The target is a rhodanese-like domain-containing protein from Flavobacterium.

Target sequence: MKSLARTFSAFLLVAIFSCNAQTATNIKVIDPVSFKKEITATPKAQILDVRTAEEFTVEHLQNAENVNWYSPDFSINTAKYDKSKPVFLYCRSGKRSHLAAEKLVELGFTTIFEMEGGIINWTAKGLSKPDEKKL

Starting minibinder: SLREALMDFLYEQFVRDQRAVDINQLILEVLREIARSGEERREAEEAMRIVRRIIESLKREMPVYMRLLQALED

A model of the two together, with the target as the first chain:
């Protein structure tokens, strides 16, 4: 009992310090054209659509995987992605993807790109036409 | 606006619950290791049941916030 309590307390203190040291610099919010350009420059880019499955089914970026922000298991569902590689996040308008980005930083992801204005902005820039397959 | 303030509040509540699920999942993993080692196995298994009920309660609450947020989004 005592050693478990001491170990747990020490672990919490280390986690607090680590979190505070890492959160300020890992998220880059970029416009859809730049987002597409960065994806193209990244082999096997990890592209996460954090919208609902219903939203994803209607339309989504080529090669995106759906990881619903509203899932209670969001953190577990991201465990399969490589934390040392860039992650590209988008949602409908940017709010959910920003919350997701903050969570991914806490989980140890080192480089995160968010698409400014989400898929709405992507569509407004003319990037969502039938040639989405070519991203 | 009042709508934006309400949405911010609901997102904060959702994030709070999401963090609570994450923390309780970590506790559950530690308890699984204690039970697997055999040391204090009975106590660890009892604690696991409590932690699972906490997670289940959080998972019932979170869809309420989600549905409200979806209703407030256009």
């Amino acid at each position: 009992m005592k050693s478990l309590a001491r170990t747990f307390s020490a672990f919490l203190l280390v986690a607090i310090f680590s979190c505070n040291a890492q959160t300020a610099t890992n998220i880059k919010v970029i416009d859809p054209v730049s987002f597409k350009k960065e994806i193209t420059a990244t082999p096997k880019a990890q592209i996460l659509d954090v919208r609902t499955a219903e939203e994803f089914t209607v339309e989504h970026l080529q090669n995106a995987e759906n990881v619903n922000w509203y899932s209670p298991d969001f953190s577990i569902n991201t465990a399969k992605y490589d934390k040392s590689k860039p992650v590209f996040l988008y949602c409908r308008s940017g709010k959910r993807s920003h919350l997701a980005a903050e969570k991914l930083v806490e989980l140890g992801f080192t480089t995160i790109f968010e698409m400014e204005g989400g898929i709405i902005n992507w569509t407004a820039k003319g990037l969502s036409k039938p040639d989405e397959k070519k991203l | 606006s009042l709508r934006e303030a309400l949405m911010d509040f609901l997102y904060e509540q959702f994030v709070r619950d999401q963090r609570a699920v994450d923390i309780n999942q970590l506790i559950l993993e530690v308890l699984r290791e204690i039970a697997r080692s055999g040391e204090e196995r009975r106590e660890a298994e009892e604690a696991m049941r409590i932690v699972r009920r906490i997670i289940e309660s959080l998972k019932r609450e979170m869809p309420v916030y989600m549905r409200l947020l979806q209703a407030l989004e256009d």

All structures and effects below are computed rather than measured, and rest on how a model rates each predicted interface.

## Round 1

The binder swaps Q18→M in helix 1 and Q70→W in helix 2 lower predicted affinity sharply. In the starting design, Q18 lies against target W69 and hydrogen-bonds to its backbone, while Q70 only grazes target T52 and Y70. Methionine cannot keep that bond, and tryptophan needs much more room. The variant has no reliable docked structure, so the cause remains open.

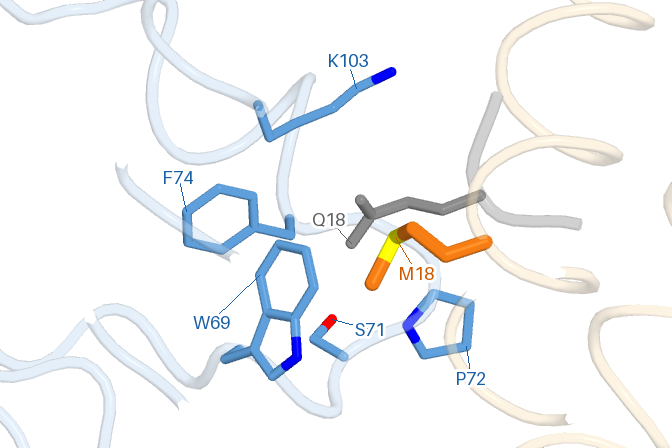
Q18→M near target W69, F74 and K103, with the old side chain gray, the new one orange and target residues blue. Dashes in these pictures mark polar contacts in a single prediction; only those that persist from model to model count as bonds in the text.

## Round 2

R19→Y in helix 1, with E40→I in a binder loop, gives a large predicted loss. R19 forms a salt bridge with target E106, despite lying near the positive target K103. Tyrosine merely brushes K103, and position 40 makes no lasting contact in either form. The missing bridge is the likeliest cause, and a new one between binder E73 and target R96 does not compensate.

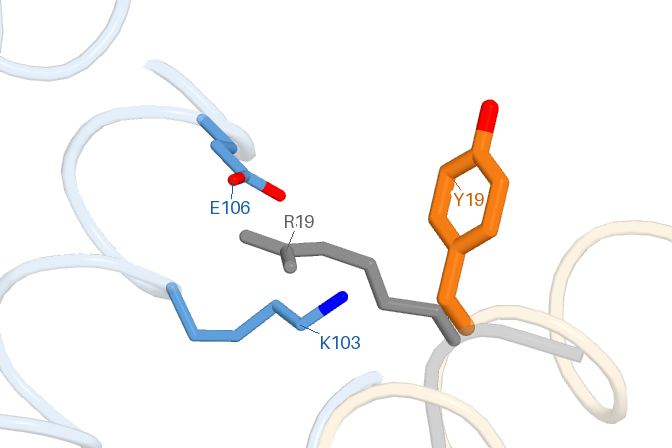
R19→Y beside target K103 and E106.

## Round 3

With Q18→R, R19→K and V21→T in helix 1 and K59→L in helix 2, predicted affinity falls steeply. Leucine cannot reproduce the salt bridge from K59 to target D73, and the swaps also disturb the binder's partners for target W69 and E106. V21 has only a glancing contact with target P72 to lose. The variant cannot be placed with confidence, and no single swap can be blamed.

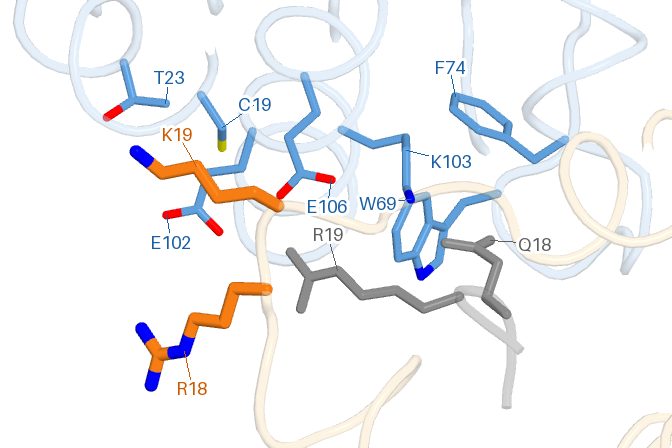
Q18→R and R19→K, overlaid on the earlier pose, near target W69, F74, K103 and E106.

## Round 4

Pairing V15→M in helix 1 with E40→K in the loop brings a large predicted loss. V15 rests on target W69 and L99, whereas E40 has no stable partner. A long methionine may fit poorly where the compact valine sits, though the charge reversal could also matter. No dependable pose emerges to distinguish the two.

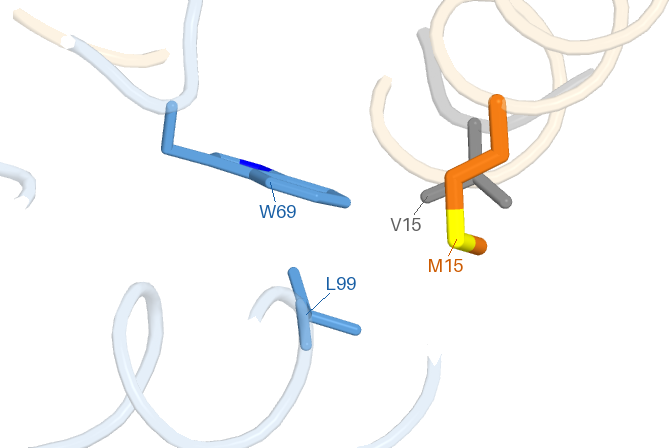
V15→M next to target W69 and L99.

## Round 5

Y11→F in helix 1 and E40→Y in the loop leave predicted affinity essentially unchanged. Phenylalanine covers target K95 and L99 as tyrosine does, which suggests that the hydroxyl contributes little. Position 40 stays out of contact, and the starting design remains the running best.

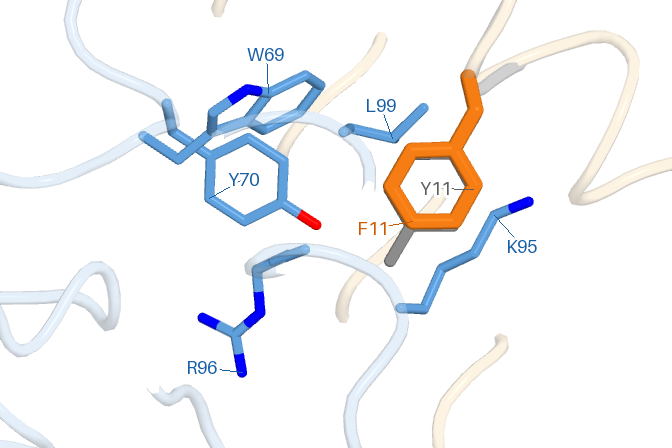
Y11→F near target K95 and L99.

## Round 6

Predicted affinity rises with Y11→S in helix 1 and Q70→M in helix 2, and this variant becomes the running best. Serine gives up the ring's packing on target K95 and only skims L99, which binder V15 also leaves. Methionine, however, settles against target Y70 and R96, and binder E73 gains a hydrogen bond to the former and a salt bridge to the latter. A flexible nonpolar side chain plausibly suits the tyrosine ring and the arginine's hydrocarbon stem, although neither swap is tested alone.

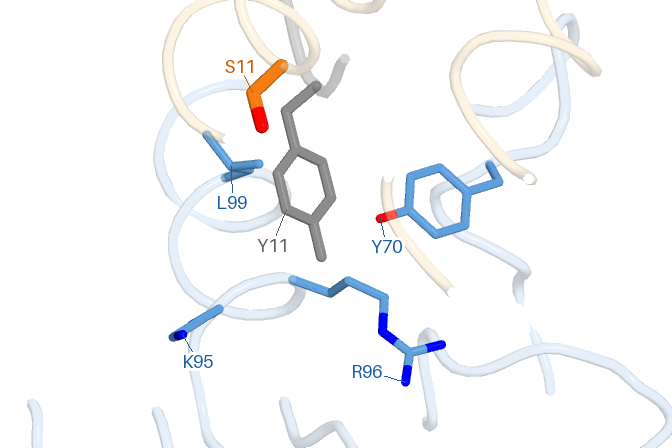
Y11→S near target K95 and L99, with Y70 and R96 also drawn.

## Round 7

M7→L in helix 1, E73→R in helix 2 and the loop swaps E40→A and D74→G cause a steep drop in predicted affinity. Binder R73 keeps the hydrogen bond to target Y70, but loses the bridge to R96 and brings positive charge near K95. Glycine removes the bridge from binder D74 to target R92, leucine loses M7's contact with target K95, and A40 has no steady partner. Replacing two acids with an arginine and a glycine probably suits this basic patch poorly.

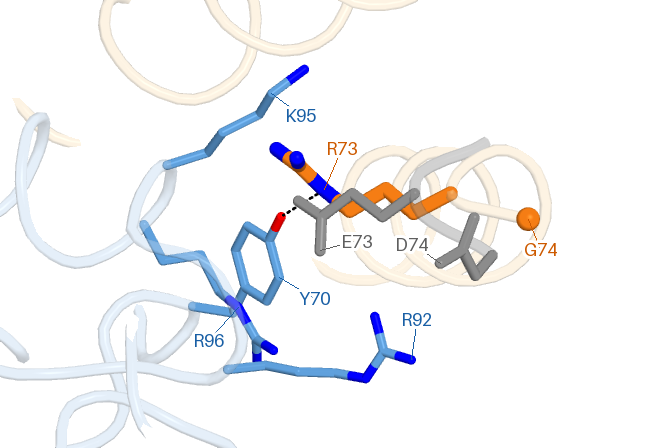
E73→R and D74→G among target Y70, R92, K95 and R96.

## Round 8

Predicted affinity decreases with E40→D in the loop and E73→M in helix 2. Methionine lies along target R96, but supplies neither the salt bridge to it nor the hydrogen bond to target Y70. Binder V15 also loses its packing on target W69. Since position 40 is still out of contact, the result suggests that nonpolar packing is a poor substitute for glutamate at binder position 73.

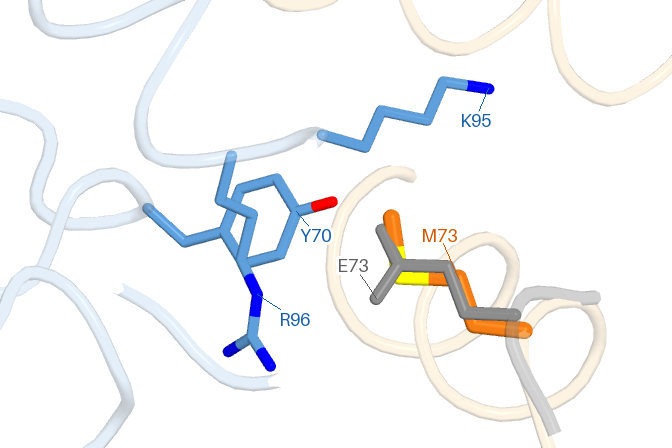
E73→M near target Y70, K95 and R96.

## Round 9

Q25→Y and L26→Q in helix 1, M66→A in helix 2 and D74→N in the final loop yield a predicted gain, and all four carry into the new running best. Y25 keeps the packing on target I76 and adds a hydrogen bond to target D73, a pairing that suits a ring tipped with a hydroxyl. A66 still meets target Y70, and binder M70 now reaches target T52, perhaps because the smaller alanine lets the helix settle. Q26 makes no steady contact, and N74 gives up the salt bridge to target R92, which therefore seems dispensable. The credit belongs to the set.

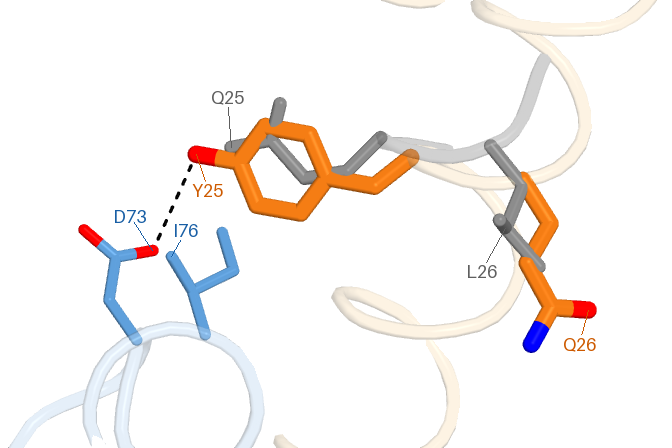
Q25→Y and L26→Q, with target D73 and I76.

## Round 10

Q18→L in helix 1 and E40→Y in the loop make no appreciable difference to predicted affinity, so neither is kept. Q18 hydrogen-bonds to the backbone of target W69 and S71. Leucine forfeits both bonds but nestles among target W69, P72, F74 and K103, while Y40 has no partner. Wider nonpolar contact apparently offsets the bonds, so their absence alone is unlikely to explain the earlier losses involving position 18.

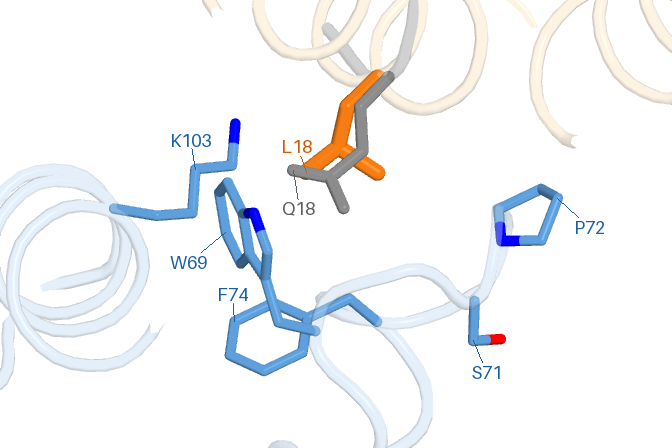
Q18→L among target W69, S71, P72, F74 and K103, with the old binder overlaid on the new pose.

## Round 11

A large predicted loss follows F14→L in helix 1, M62→Y and M70→N in helix 2, and N74→E in the final loop. F14 spans target W69 and Y70, but leucine reaches only Y70. The short, polar N70 trades packing on target T52, Y70 and R96 for faint contacts, and E74 loses even the light touch on target R92. Y62 extends its reach from target P72 to Y70 and S71, yet thinner packing at binder positions 14 and 70 probably outweighs this.

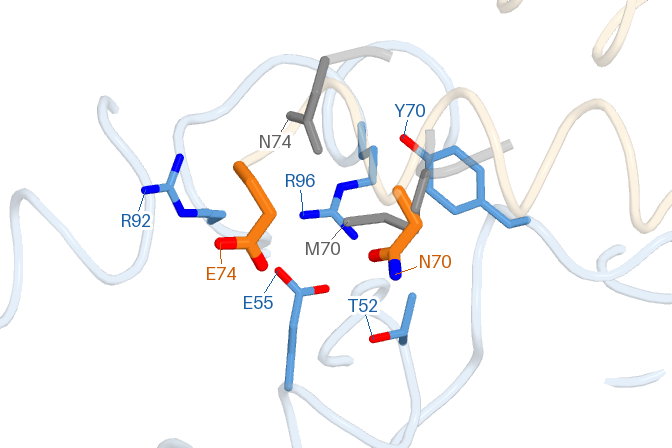
M70→N and N74→E near target T52, E55, Y70, R92 and R96.

## Round 12

Under F14→L, Q18→M and Y25→F in helix 1, plus E73→D in helix 2, predicted affinity falls sharply. L14 again misses target W69. M18 exchanges its bonds to the target backbone for packing on F74 and K103, and F25 keeps target I76 but cannot bond to target D73. The binder's shorter D73 bridges target R92 and R96, but a backbone hydrogen bond with R92 disappears, as does binder M70's packing on R96. F14→L recurs in two large losses, making it a suspect, though it is never isolated.

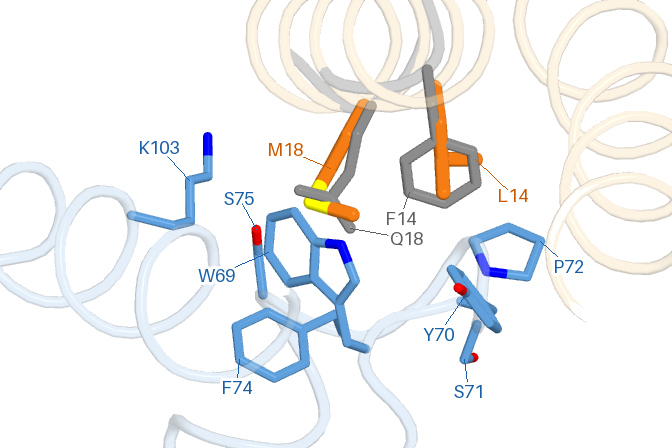
Q18→M and F14→L near target W69, Y70, F74 and K103.

## Round 13

E12→S, Q13→L and Q18→L in helix 1, together with E56→A in helix 2, greatly reduce predicted affinity. The model finds no convincing placement for the variant. Q18→L is tolerated in round 10, and the other three positions have no steady hold on the target, so the contacts do not explain this result. An effect on the binder's own fold or charge is possible.

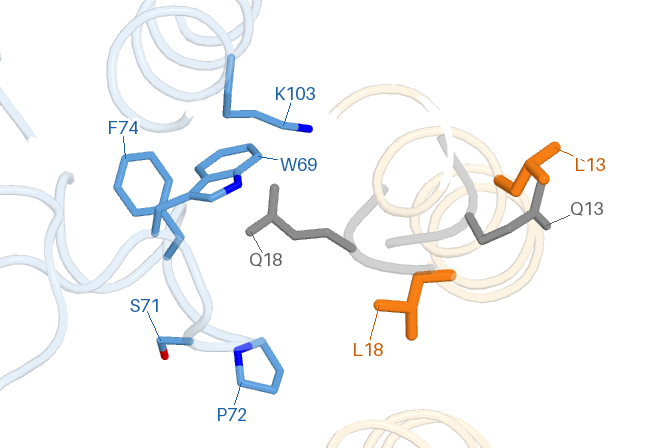
Q18→L and Q13→L, overlaid on the earlier pose, with target W69, P72, F74 and K103.

## Round 14

Y25→R in helix 1, A66→M and M70→Q in helix 2, and N74→D in the final loop produce a predicted loss. R25 still rests on target I76 and forms a salt bridge with target D73. M66 touches target Y70 as alanine does, and binder D74 only brushes target R92. The clearest deficit is at Q70, which keeps target Y70 but loses T52 and R96. This supports methionine at that position without proving the case.

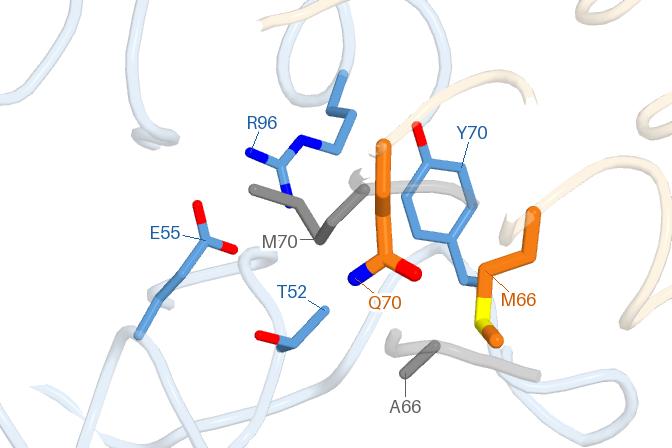
M70→Q and A66→M near target T52, E55, Y70 and R96.

## Round 15

Predicted affinity holds about level with R36→E in helix 1 and I55→L in helix 2. Neither position engages the target steadily before or after, which may be why even a charge reversal is tolerated. The running best stands.

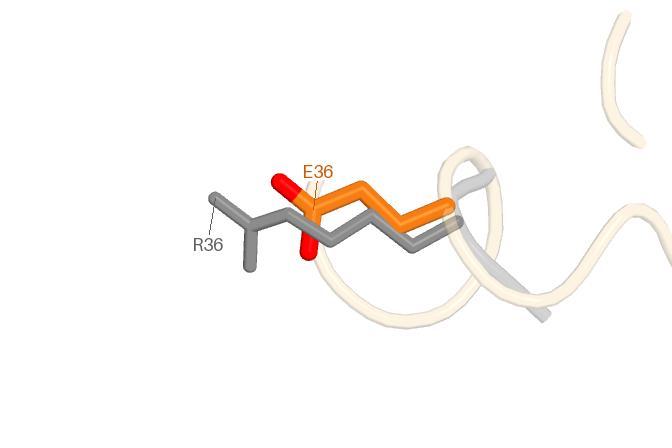
R36→E, with the old binder overlaid on the new pose and no target residue close enough to draw.

## Round 16

K59→E and M62→F, both in helix 2, lead to a large decrease in predicted affinity. E59 still lies on target P72, but puts a negative charge beside target D73 where lysine makes a salt bridge. F62 adds contact with target S71, and binder M7 regains target K95. However, the hydrogen bonds from binder Q18 to target W69 and from binder Y25 to target D73 are lost. Repulsion probably unsettles this region, and the bulkier ring may contribute.

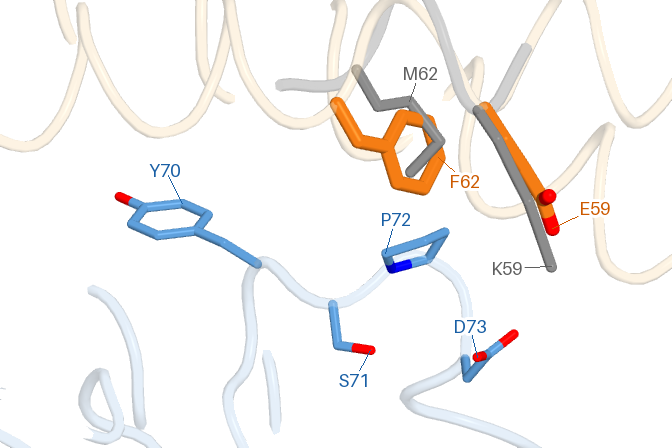
K59→E and M62→F near target Y70, S71, P72 and D73, with the old binder overlaid on the new pose.

## The design and its target

The overall best is the round 9 design, which carries Y11→S, Q25→Y, L26→Q, M66→A, Q70→M and D74→N. Its interface is modelled with confidence, and its predicted affinity is far above that of the start.

Final sequence: SLREALMDFLSEQFVRDQRAVDINYQILEVLREIARSGEERREAEEAMRIVRRIIESLKREMPVYARLLMALEN

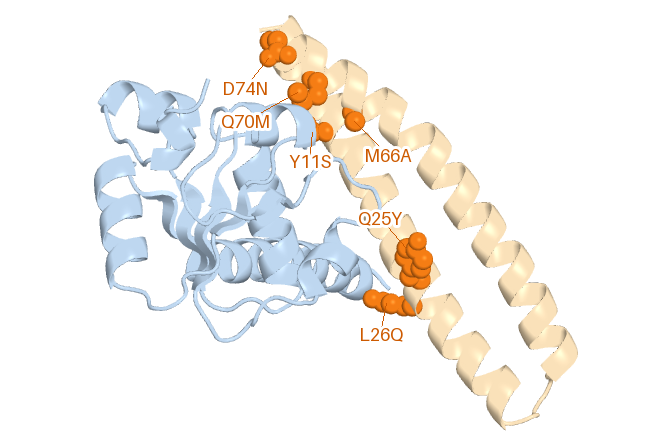
The final complex, with the target pale blue, the binder pale orange and the side chains that differ from the start as orange spheres.

The predictions favor nonpolar cover for the target loop from W69 to P72. On the binder, this means an aromatic F14 across W69 and Y70, a compact V15 on W69, M62 on P72, and A66 and L69 on Y70. A flexible M70 links target T52, Y70 and R96. Position 18 accepts either glutamine, which bonds to the target backbone, or leucine, which packs more widely. Y25 pairs packing on target I76 with a hydrogen bond to target D73.

Around this core, the predictions favor matched charges: binder R19 with target E106, D22 with target K103 (and a hydrogen bond to S75), K59 with target D73, and E73 with target R96. The ring at binder position 11 and the acid at 74 appear expendable.

The predictions argue against removing or reversing the charges at binder positions 19, 59 and 73, shrinking F14, lengthening V15, or placing a polar amide at 70. Each of these is tried only alongside other swaps, so each caution is an inference.